Student: The target is bacterial shikimate dehydrogenase (NADP(+)): MDKFGLIGRNISYSFSKAYFSKKFEQENINATYDNFDIDSIEHFKAIIKTTKHLKGLNVTIPYKESIMPYLDSIDKKAKKIGAVNTIKITKKGKLKGYNTDCYGFKKSLAPLLEDHHKRALILGTGGASKAIAYALKKSHIDVNFVSRTASKKGHFTYTGLTKELVEDHQIIVNCTPLGTFPNVDDAPNIPYQGITSAHILYDLVYNPKETAFLNFGKKKGAKTINGLKMLKLQADKAWRIWNK

The starting binder is this minibinder: MASKKSELIAKELLKELYKLQDAFLEYKKSKKKGSSKTPEDKKEFKKQFKKFKKKLKKFMDSGNYSLFDDEELFYIFSFFDYYYNGRGIISLS

Folding the sequences together gives this model.
Amino acid sequence: MDKFGLIGRNISYSFSKAYFSKKFEQENINATYDNFDIDSIEHFKAIIKTTKHLKGLNVTIPYKESIMPYLDSIDKKAKKIGAVNTIKITKKGKLKGYNTDCYGFKKSLAPLLEDHHKRALILGTGGASKAIAYALKKSHIDVNFVSRTASKKGHFTYTGLTKELVEDHQIIVNCTPLGTFPNVDDAPNIPYQGITSAHILYDLVYNPKETAFLNFGKKKGAKTINGLKMLKLQADKAWRIWNK
Amino acid sequence: MASKKSELIAKELLKELYKLQDAFLEYKKSKKKGSSKTPEDKKEFKKQFKKFKKKLKKFMDSGNYSLFDDEELFYIFSFFDYYYNGRGIISLS
């Protein structure tokens, strides 16, 4: 029986466990997907040593970066991103790292993109933000981050954002936990009056399905998308990687 | 082939989860009211939630993950991730 799993800290349930467990049931795949909840990254080696028939792993917070020194090789995209969310374990026991968040984000965004989408704002620095920035840049979209403190090059501050800056950045990606259940009335503090029907608002939150952030955009005629499609696509890509 | 009975059980488990969600939100609001929300009240809620989590996990792990659509799965797992881990779900790969 092939074994797969998610490595993280404080992970009693996960989207990935549910998604792959449902997939294995529906497709009659003789495999399991389990959560490996570890207090520190140094316990990773024990998982590899003691888990028989382990074929692949996903990696989540806080280990996406600290896992990298433990790997035998890292895919070029994942190395450029600086984070690994997927590990293939070869028949010879070699560990190769990948990042499927980039694929998931790019693939989910692509049907919404139009030629006028030249600039993007990324709100926050969550675990997927590096992969999202990489994906946007590879799609020839200029990326600026928003932070609360005095900005460095390529950063704006929330207090320094103007209606005009929002108008000029027609892709806005929420990488903060603002608006996630149960604080459903929370949203990033940006000039929403700058949002138009030319905008895409992308929220990595997926519960609720329509966050306050997305609702503000919808009222302005913007296209909106939550994080569910990205989560499904990154999982599907990981599956393909494990079965090469 | 017991799929109809299992489907009814899945629906009842979701109803129970929605009730626990409402109780949790009400518990949070009533913390503003002071001493009527004691460590014992919190302990009782944690007991009920732990019992429900065990029941749901046992049901799903018995080959019943496919009885939930993707939206239902999001809801289930985002709620548990918040309750136990205190974090958003945006960092999941």

Tutor: All structures and changes in binding here are predicted, not measured.

Student: What does K15E/L92S do in the first step?

Tutor: By the model, binding is about as likely as before, so the parent sequence stays. Position 15, in helix 1, has no steady contact with either side chain. In the tail loop, leucine and serine at 92 both merely graze the target near K64 and D101.

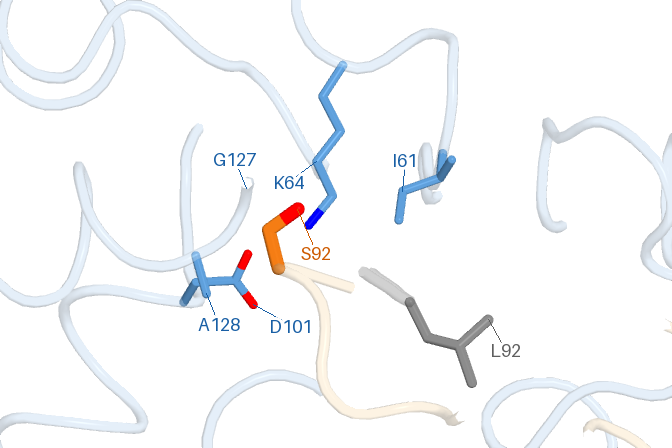
L92S near target K64, D101 and A128, with the old side chain gray, the new one orange and target residues blue. Only one of the repeated predictions is pictured each time, with dashes for its possible hydrogen bonds; a bond that most other predictions lack is treated as absent in the text.

Student: And the loop mutations Y65M/S66T/R87Y/I89L?

Tutor: The model makes this design less likely to bind, and it is dropped. Binder M65 loses tyrosine's packing on target S21, T66 loses a hydrogen bond to target E25, and Y87 lacks arginine's bonds to the backbone of target R9 and N10. L89 still rests on target Y206. The losses may add up.

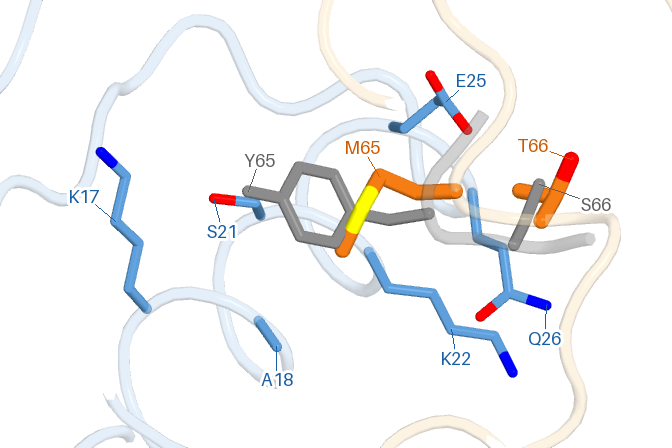
Y65M/S66T beside target A18, S21, K22, E25 and Q26.

Student: What about F24Y/D69S/E71W/S93T?

Tutor: Binding is more likely by the model, so this becomes the parent sequence. In helix 3, W71 trades a salt bridge with target K209 for broad packing on Y206, N207 and K209. Terminal T93 loses backbone bonds to target S16 and Q234, while positions 24 and 69 make little or no contact. The added packing may help, but no mutation is isolated.

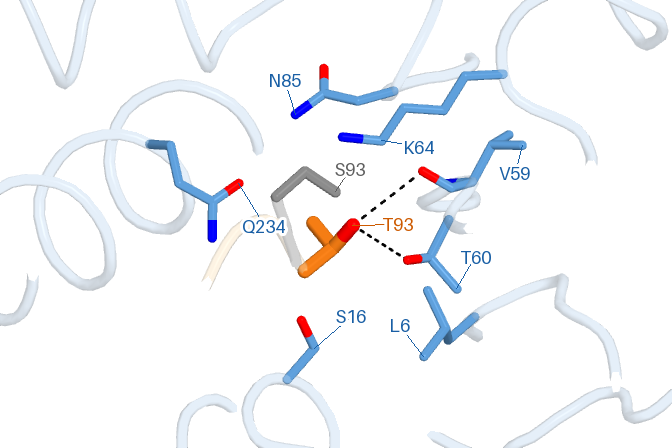
S93T among target S16, T60, N85 and Q234.

Student: How does Q21M/I89A fare?

Tutor: It is more likely to bind, by the model, and both mutations carry forward. Binder I89 only brushed the target, whereas A89 makes backbone hydrogen bonds with target T180 and Y206 and packs on Y206 and N207. A smaller side chain probably lets the tail settle closer. In helix 1, M21 replaces glutamine against target F181, a greasier partner for that ring.

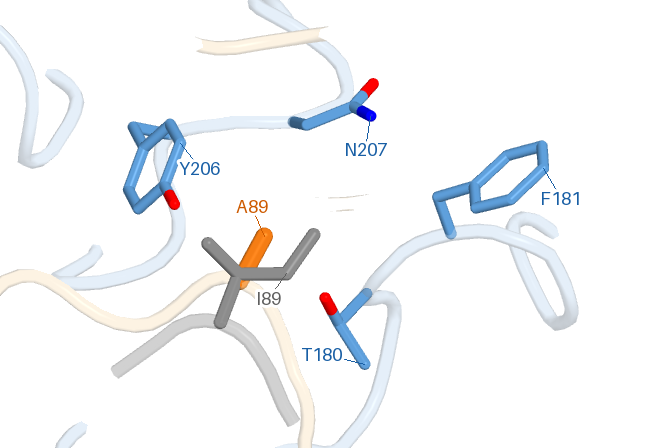
I89A beside target T180, Y206 and N207.

Student: What happens with F79K/I90L?

Tutor: The predicted chance of binding falls sharply, and the parent sequence stands. The model cannot place this binder reliably. Previously, F79 in helix 3 packed on target F181, and tail residue I90 on target P177 and L204. A charge on a hydrophobic patch seems more disruptive than swapping isomers.

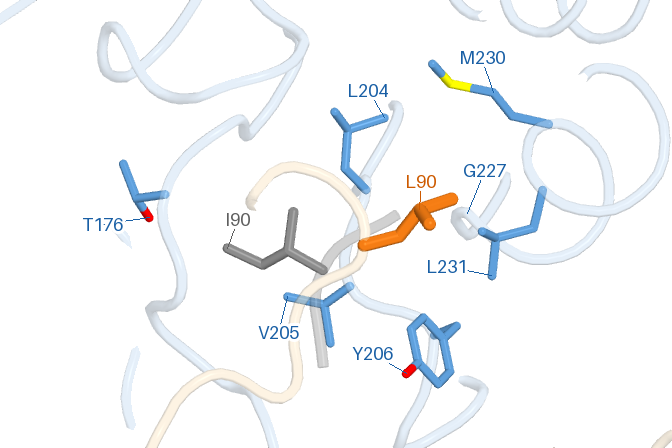
I90L with target T176, L204 and Y206.

Student: And M21L/Y65K/F74L/F79V?

Tutor: This is much less likely to bind in the model, and is discarded. Binder K65 gains a salt bridge to target E25 but leaves A18. In helix 3, L74 loses phenylalanine's contacts with target Y19 and K232. L21 and V79 still reach target F181. The new bridge seemingly cannot offset losing aromatic surface.

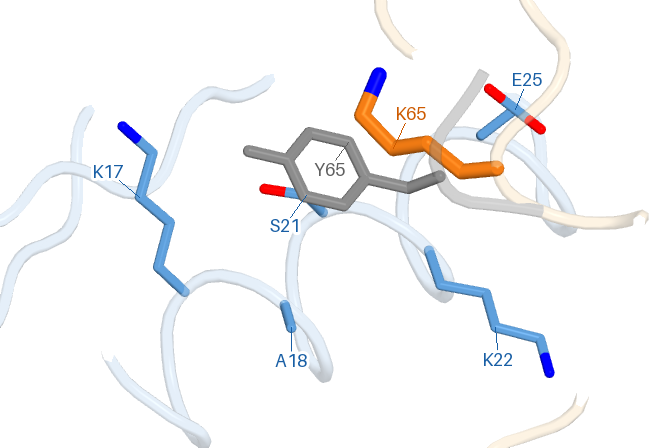
Y65K beside target A18, S21, K22 and E25.

Student: What does K33E/L73M/G88P give?

Tutor: A lower modelled likelihood of binding, so it is not kept. In helix 3, M73 holds target A18 but loses leucine's contact with K22. P88 adds packing on target P177 and T180, though proline may constrain the tail. Position 33 stays off the interface.

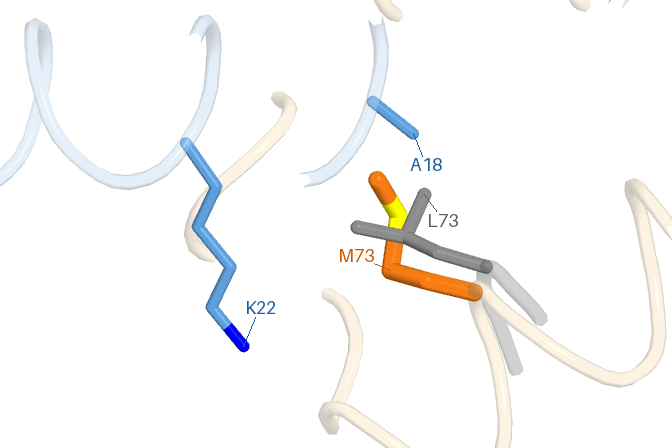
L73M next to target A18 and K22.

Student: What about Y82D/R87M?

Tutor: Binding becomes far less likely by the model, and neither mutation stays. Binder M87 loses arginine's hydrogen bond to the backbone of target N10. In helix 3, D82 still meets target P182, but a carboxylate is probably a poor substitute for an aromatic ring against proline.

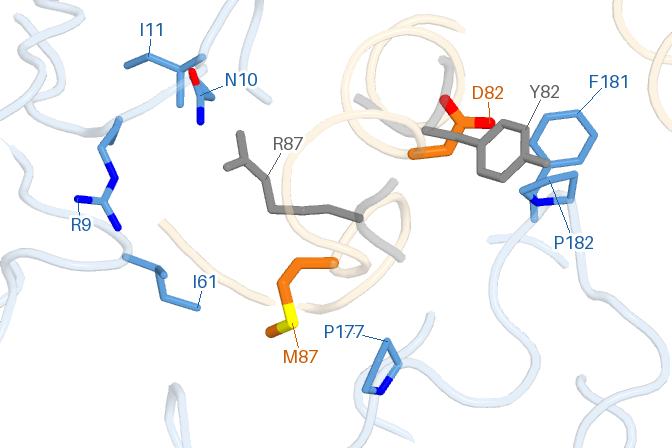
Y82D/R87M with target N10, P177 and P182.

Student: And Y65R/F68H, in the loop before helix 3?

Tutor: The model rates it much less likely to bind, so the parent sequence holds. The binder adopts a different pose. Its Y65 had covered target A18, S21, K22 and E25, while R65 just skims Q26. H68 loses the backbone bond to target K22. This loop may help set the binder's orientation.

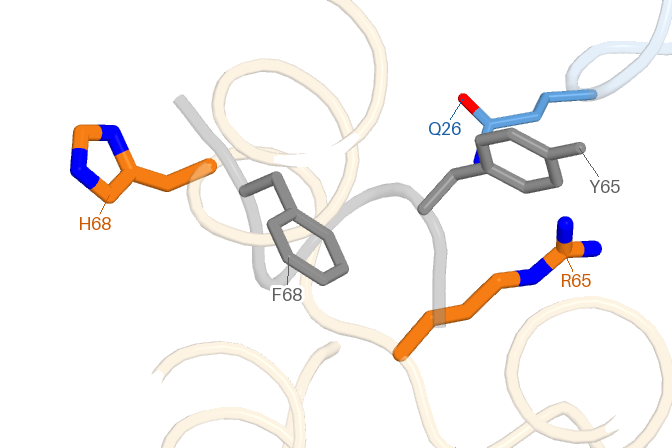
Y65R/F68H near target Q26.

Student: How does the step with F77V/R87V/I90L turn out?

Tutor: The predicted likelihood of binding is essentially unchanged, and so is the parent sequence. In helix 3, V77 keeps target S14 but loses Y13, F15 and Y206. V87 makes no steady contact, and L90 keeps target L204 while exchanging P177 for C175 and T176. The contacts don't explain this tolerance. Still, it points toward F79K and Y82D as the likelier culprits earlier.

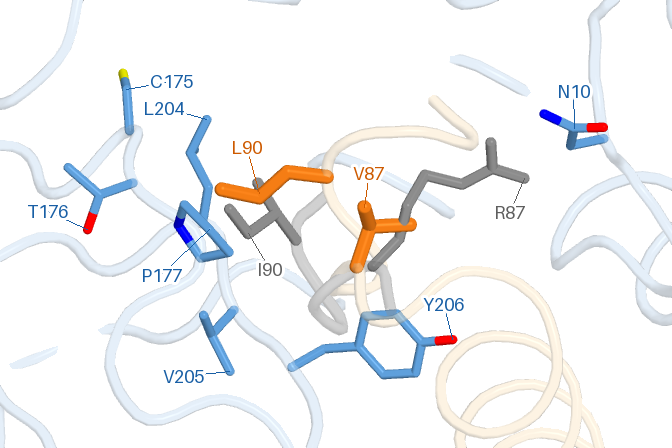
R87V/I90L with target N10, C175, T176 and L204.

Student: What comes of M21P/D70Q/F74M/A89F?

Tutor: A design far less likely to bind, by the model, which is set aside. In helix 3, Q70 loses aspartate's salt bridges to target K22 and K232, and M74 loses target Y19 and K232. Bulky F89 finds other packing but forfeits the backbone bonds to target T180 and Y206. P21 still touches target F181, though proline may distort helix 1.

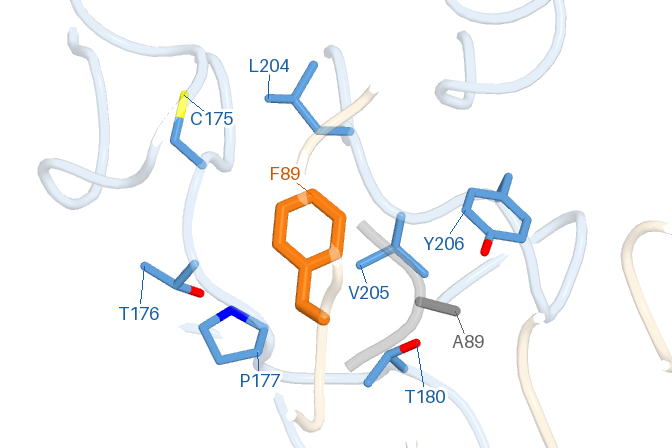
A89F among target P177, T180, L204 and Y206.

Student: And M21K/L25A/Y65F?

Tutor: Modelled binding is far less likely, with no trustworthy placement, so nothing carries forward. Binder M21 and L25 had covered target F181, with L25 also on P182. Adding a charge and shortening a side chain plausibly spoils that patch. F65 only lacks tyrosine's hydroxyl, but its effect cannot be separated.

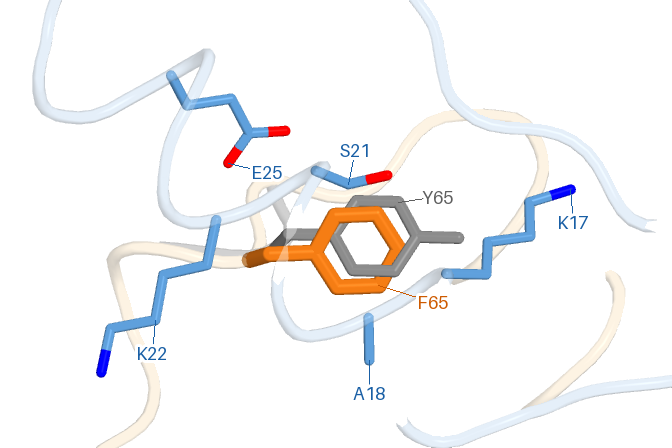
Y65F with target A18, S21, K22 and E25.

Student: What about N64F/Y82Q/S91E/T93V?

Tutor: The model finds binding much less likely, and the parent sequence remains. The tail shifts: E91 moves to target F15 and S16, abandoning serine's site by L204, G227 and L231, which may be too tight for glutamate. V93 has no hydroxyl and loses the hydrogen bonds that T93 makes in the parent sequence to target N85, D101 and Q234. Binder F64 and Q82 keep their predecessors' contacts.

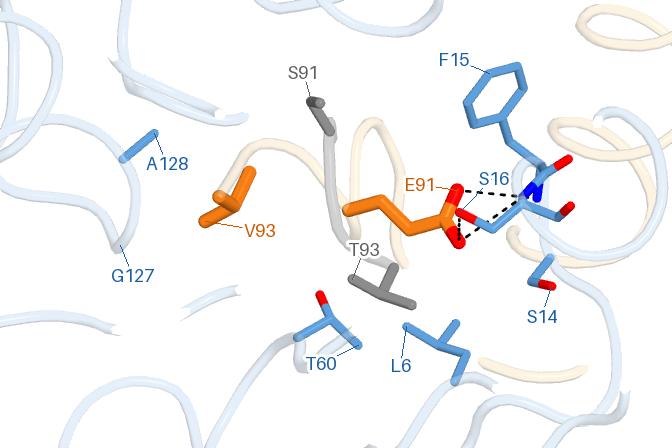
S91E/T93V near target F15, S16, T60 and A128.

Student: How about F74Y/F80E, both in helix 3?

Tutor: That pair is less likely to bind in the model and is left behind. Y74 keeps most of phenylalanine's contacts but loses target Y19. E80 stays on target Y13 and adds a hydrogen bond to S12. Both bring polar groups to largely hydrophobic contacts, which may cost more than that bond returns.

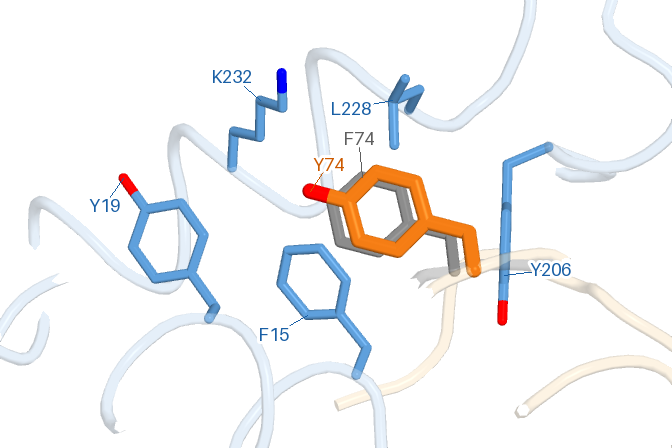
F74Y among target F15, Y19, Y206, L228 and K232.

Student: And Y65W/S69F/F79R?

Tutor: The chance of binding drops steeply by the model, so these are dropped too. No dependable pose emerges. The loop gains bulk where binder Y65 and S69 lay by target K22, and R79 puts a charge where phenylalanine met target F181. The resemblance to F79K is suggestive, though neither is isolated.

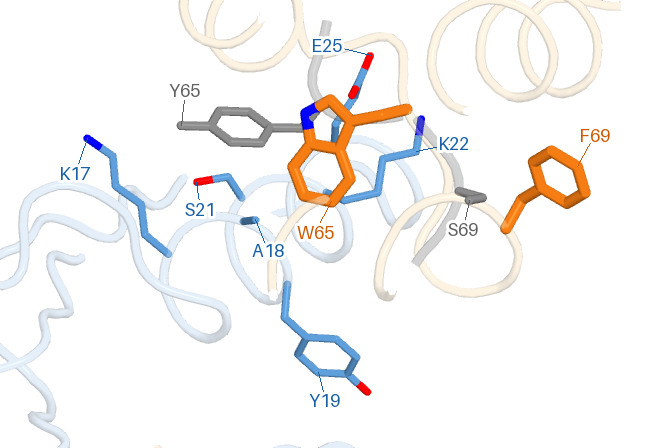
Y65W/S69F with target A18, K22 and E25.

Student: What does L73F/F74L/F80R do?

Tutor: It leaves the design much less likely to bind, by the model, and is not adopted. Binder F73 keeps target A18 and K22, and R80 keeps target Y13, adding a bond to its backbone. L74, however, loses target F15, Y19 and K232. Leucine probably underfills this aromatic pocket.

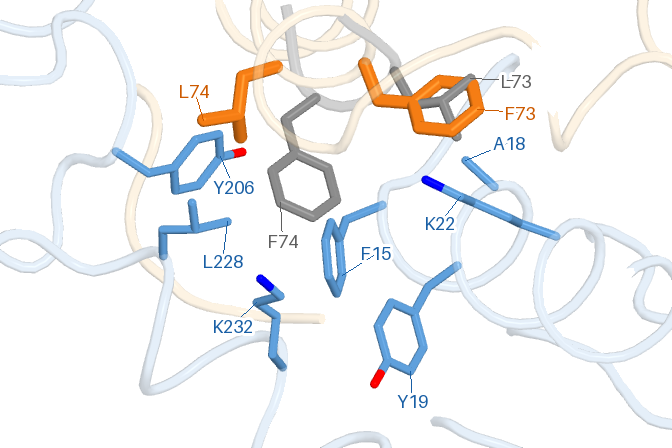
L73F/F74L with target F15, Y19, K22 and K232.

Student: And W71E/S91A/L92S?

Tutor: By the model, binding is more likely, making this the parent sequence. Binder E71 restores the salt bridge to target K209, so tryptophan appears dispensable. A91 gives up serine's side-chain bonds but keeps the backbone bond to target L204 and adds packing on M230, a setting that suits a methyl group. S92 trades leucine's packing for a hydrogen bond to target K64. L92S brought no gain alongside K15E, so context or the other mutations may matter.

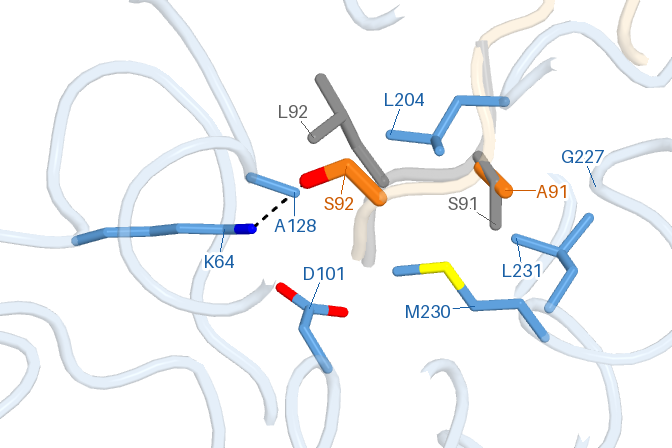
S91A/L92S with target K64, L204, G227, M230 and L231.

Student: Which design is best overall?

Tutor: This one, which the model finds far more likely to bind than the start, with a confidently predicted interface: MASKKSELIAKELLKELYKLMDAYLEYKKSKKKGSSKTPEDKKEFKKQFKKFKKKLKKFMDSGNYSLFSDEELFYIFSFFDYYYNGRGAIAST

It carries Q21M/F24Y/D69S/I89A/S91A/L92S/S93T.

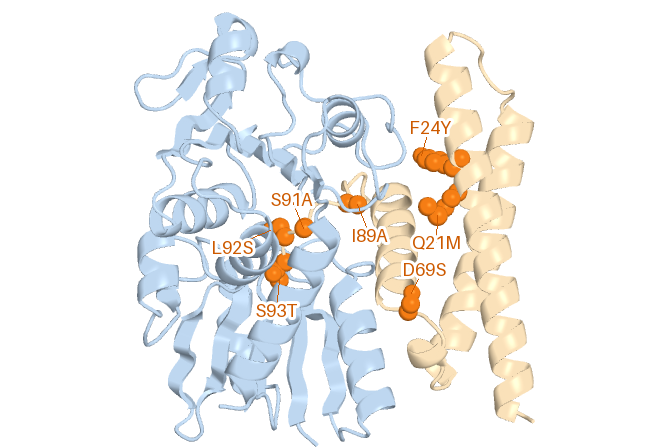
The final complex, with the target pale blue, the binder pale orange and side chains that differ from the start as orange spheres.

Student: So what does this target want from a binder?

Tutor: Since the mutations come in groups, single-position preferences are inferences. The predictions favor hydrophobic or aromatic side chains at binder positions 21, 24, 25, 79 and 82 around target F181 and P182. They favor F74 in the pocket of target F15, Y19, Y206 and L228, F80 on target Y13, and Y65 and L73 along target A18 and K22. Acidic D70 and E71 complement target K22, K232 and K209.

In the tail, they favor alanines at 89 and 91, allowing backbone bonds to target Y206 and L204, an aliphatic side chain at 90, and hydroxyls at 92 and 93 for target K64 and D101. Positions 77 and 87 look more forgiving. They disfavor charges against target F181 and P182, replacing binder Y65 or F74, and large side chains at 89 or 91.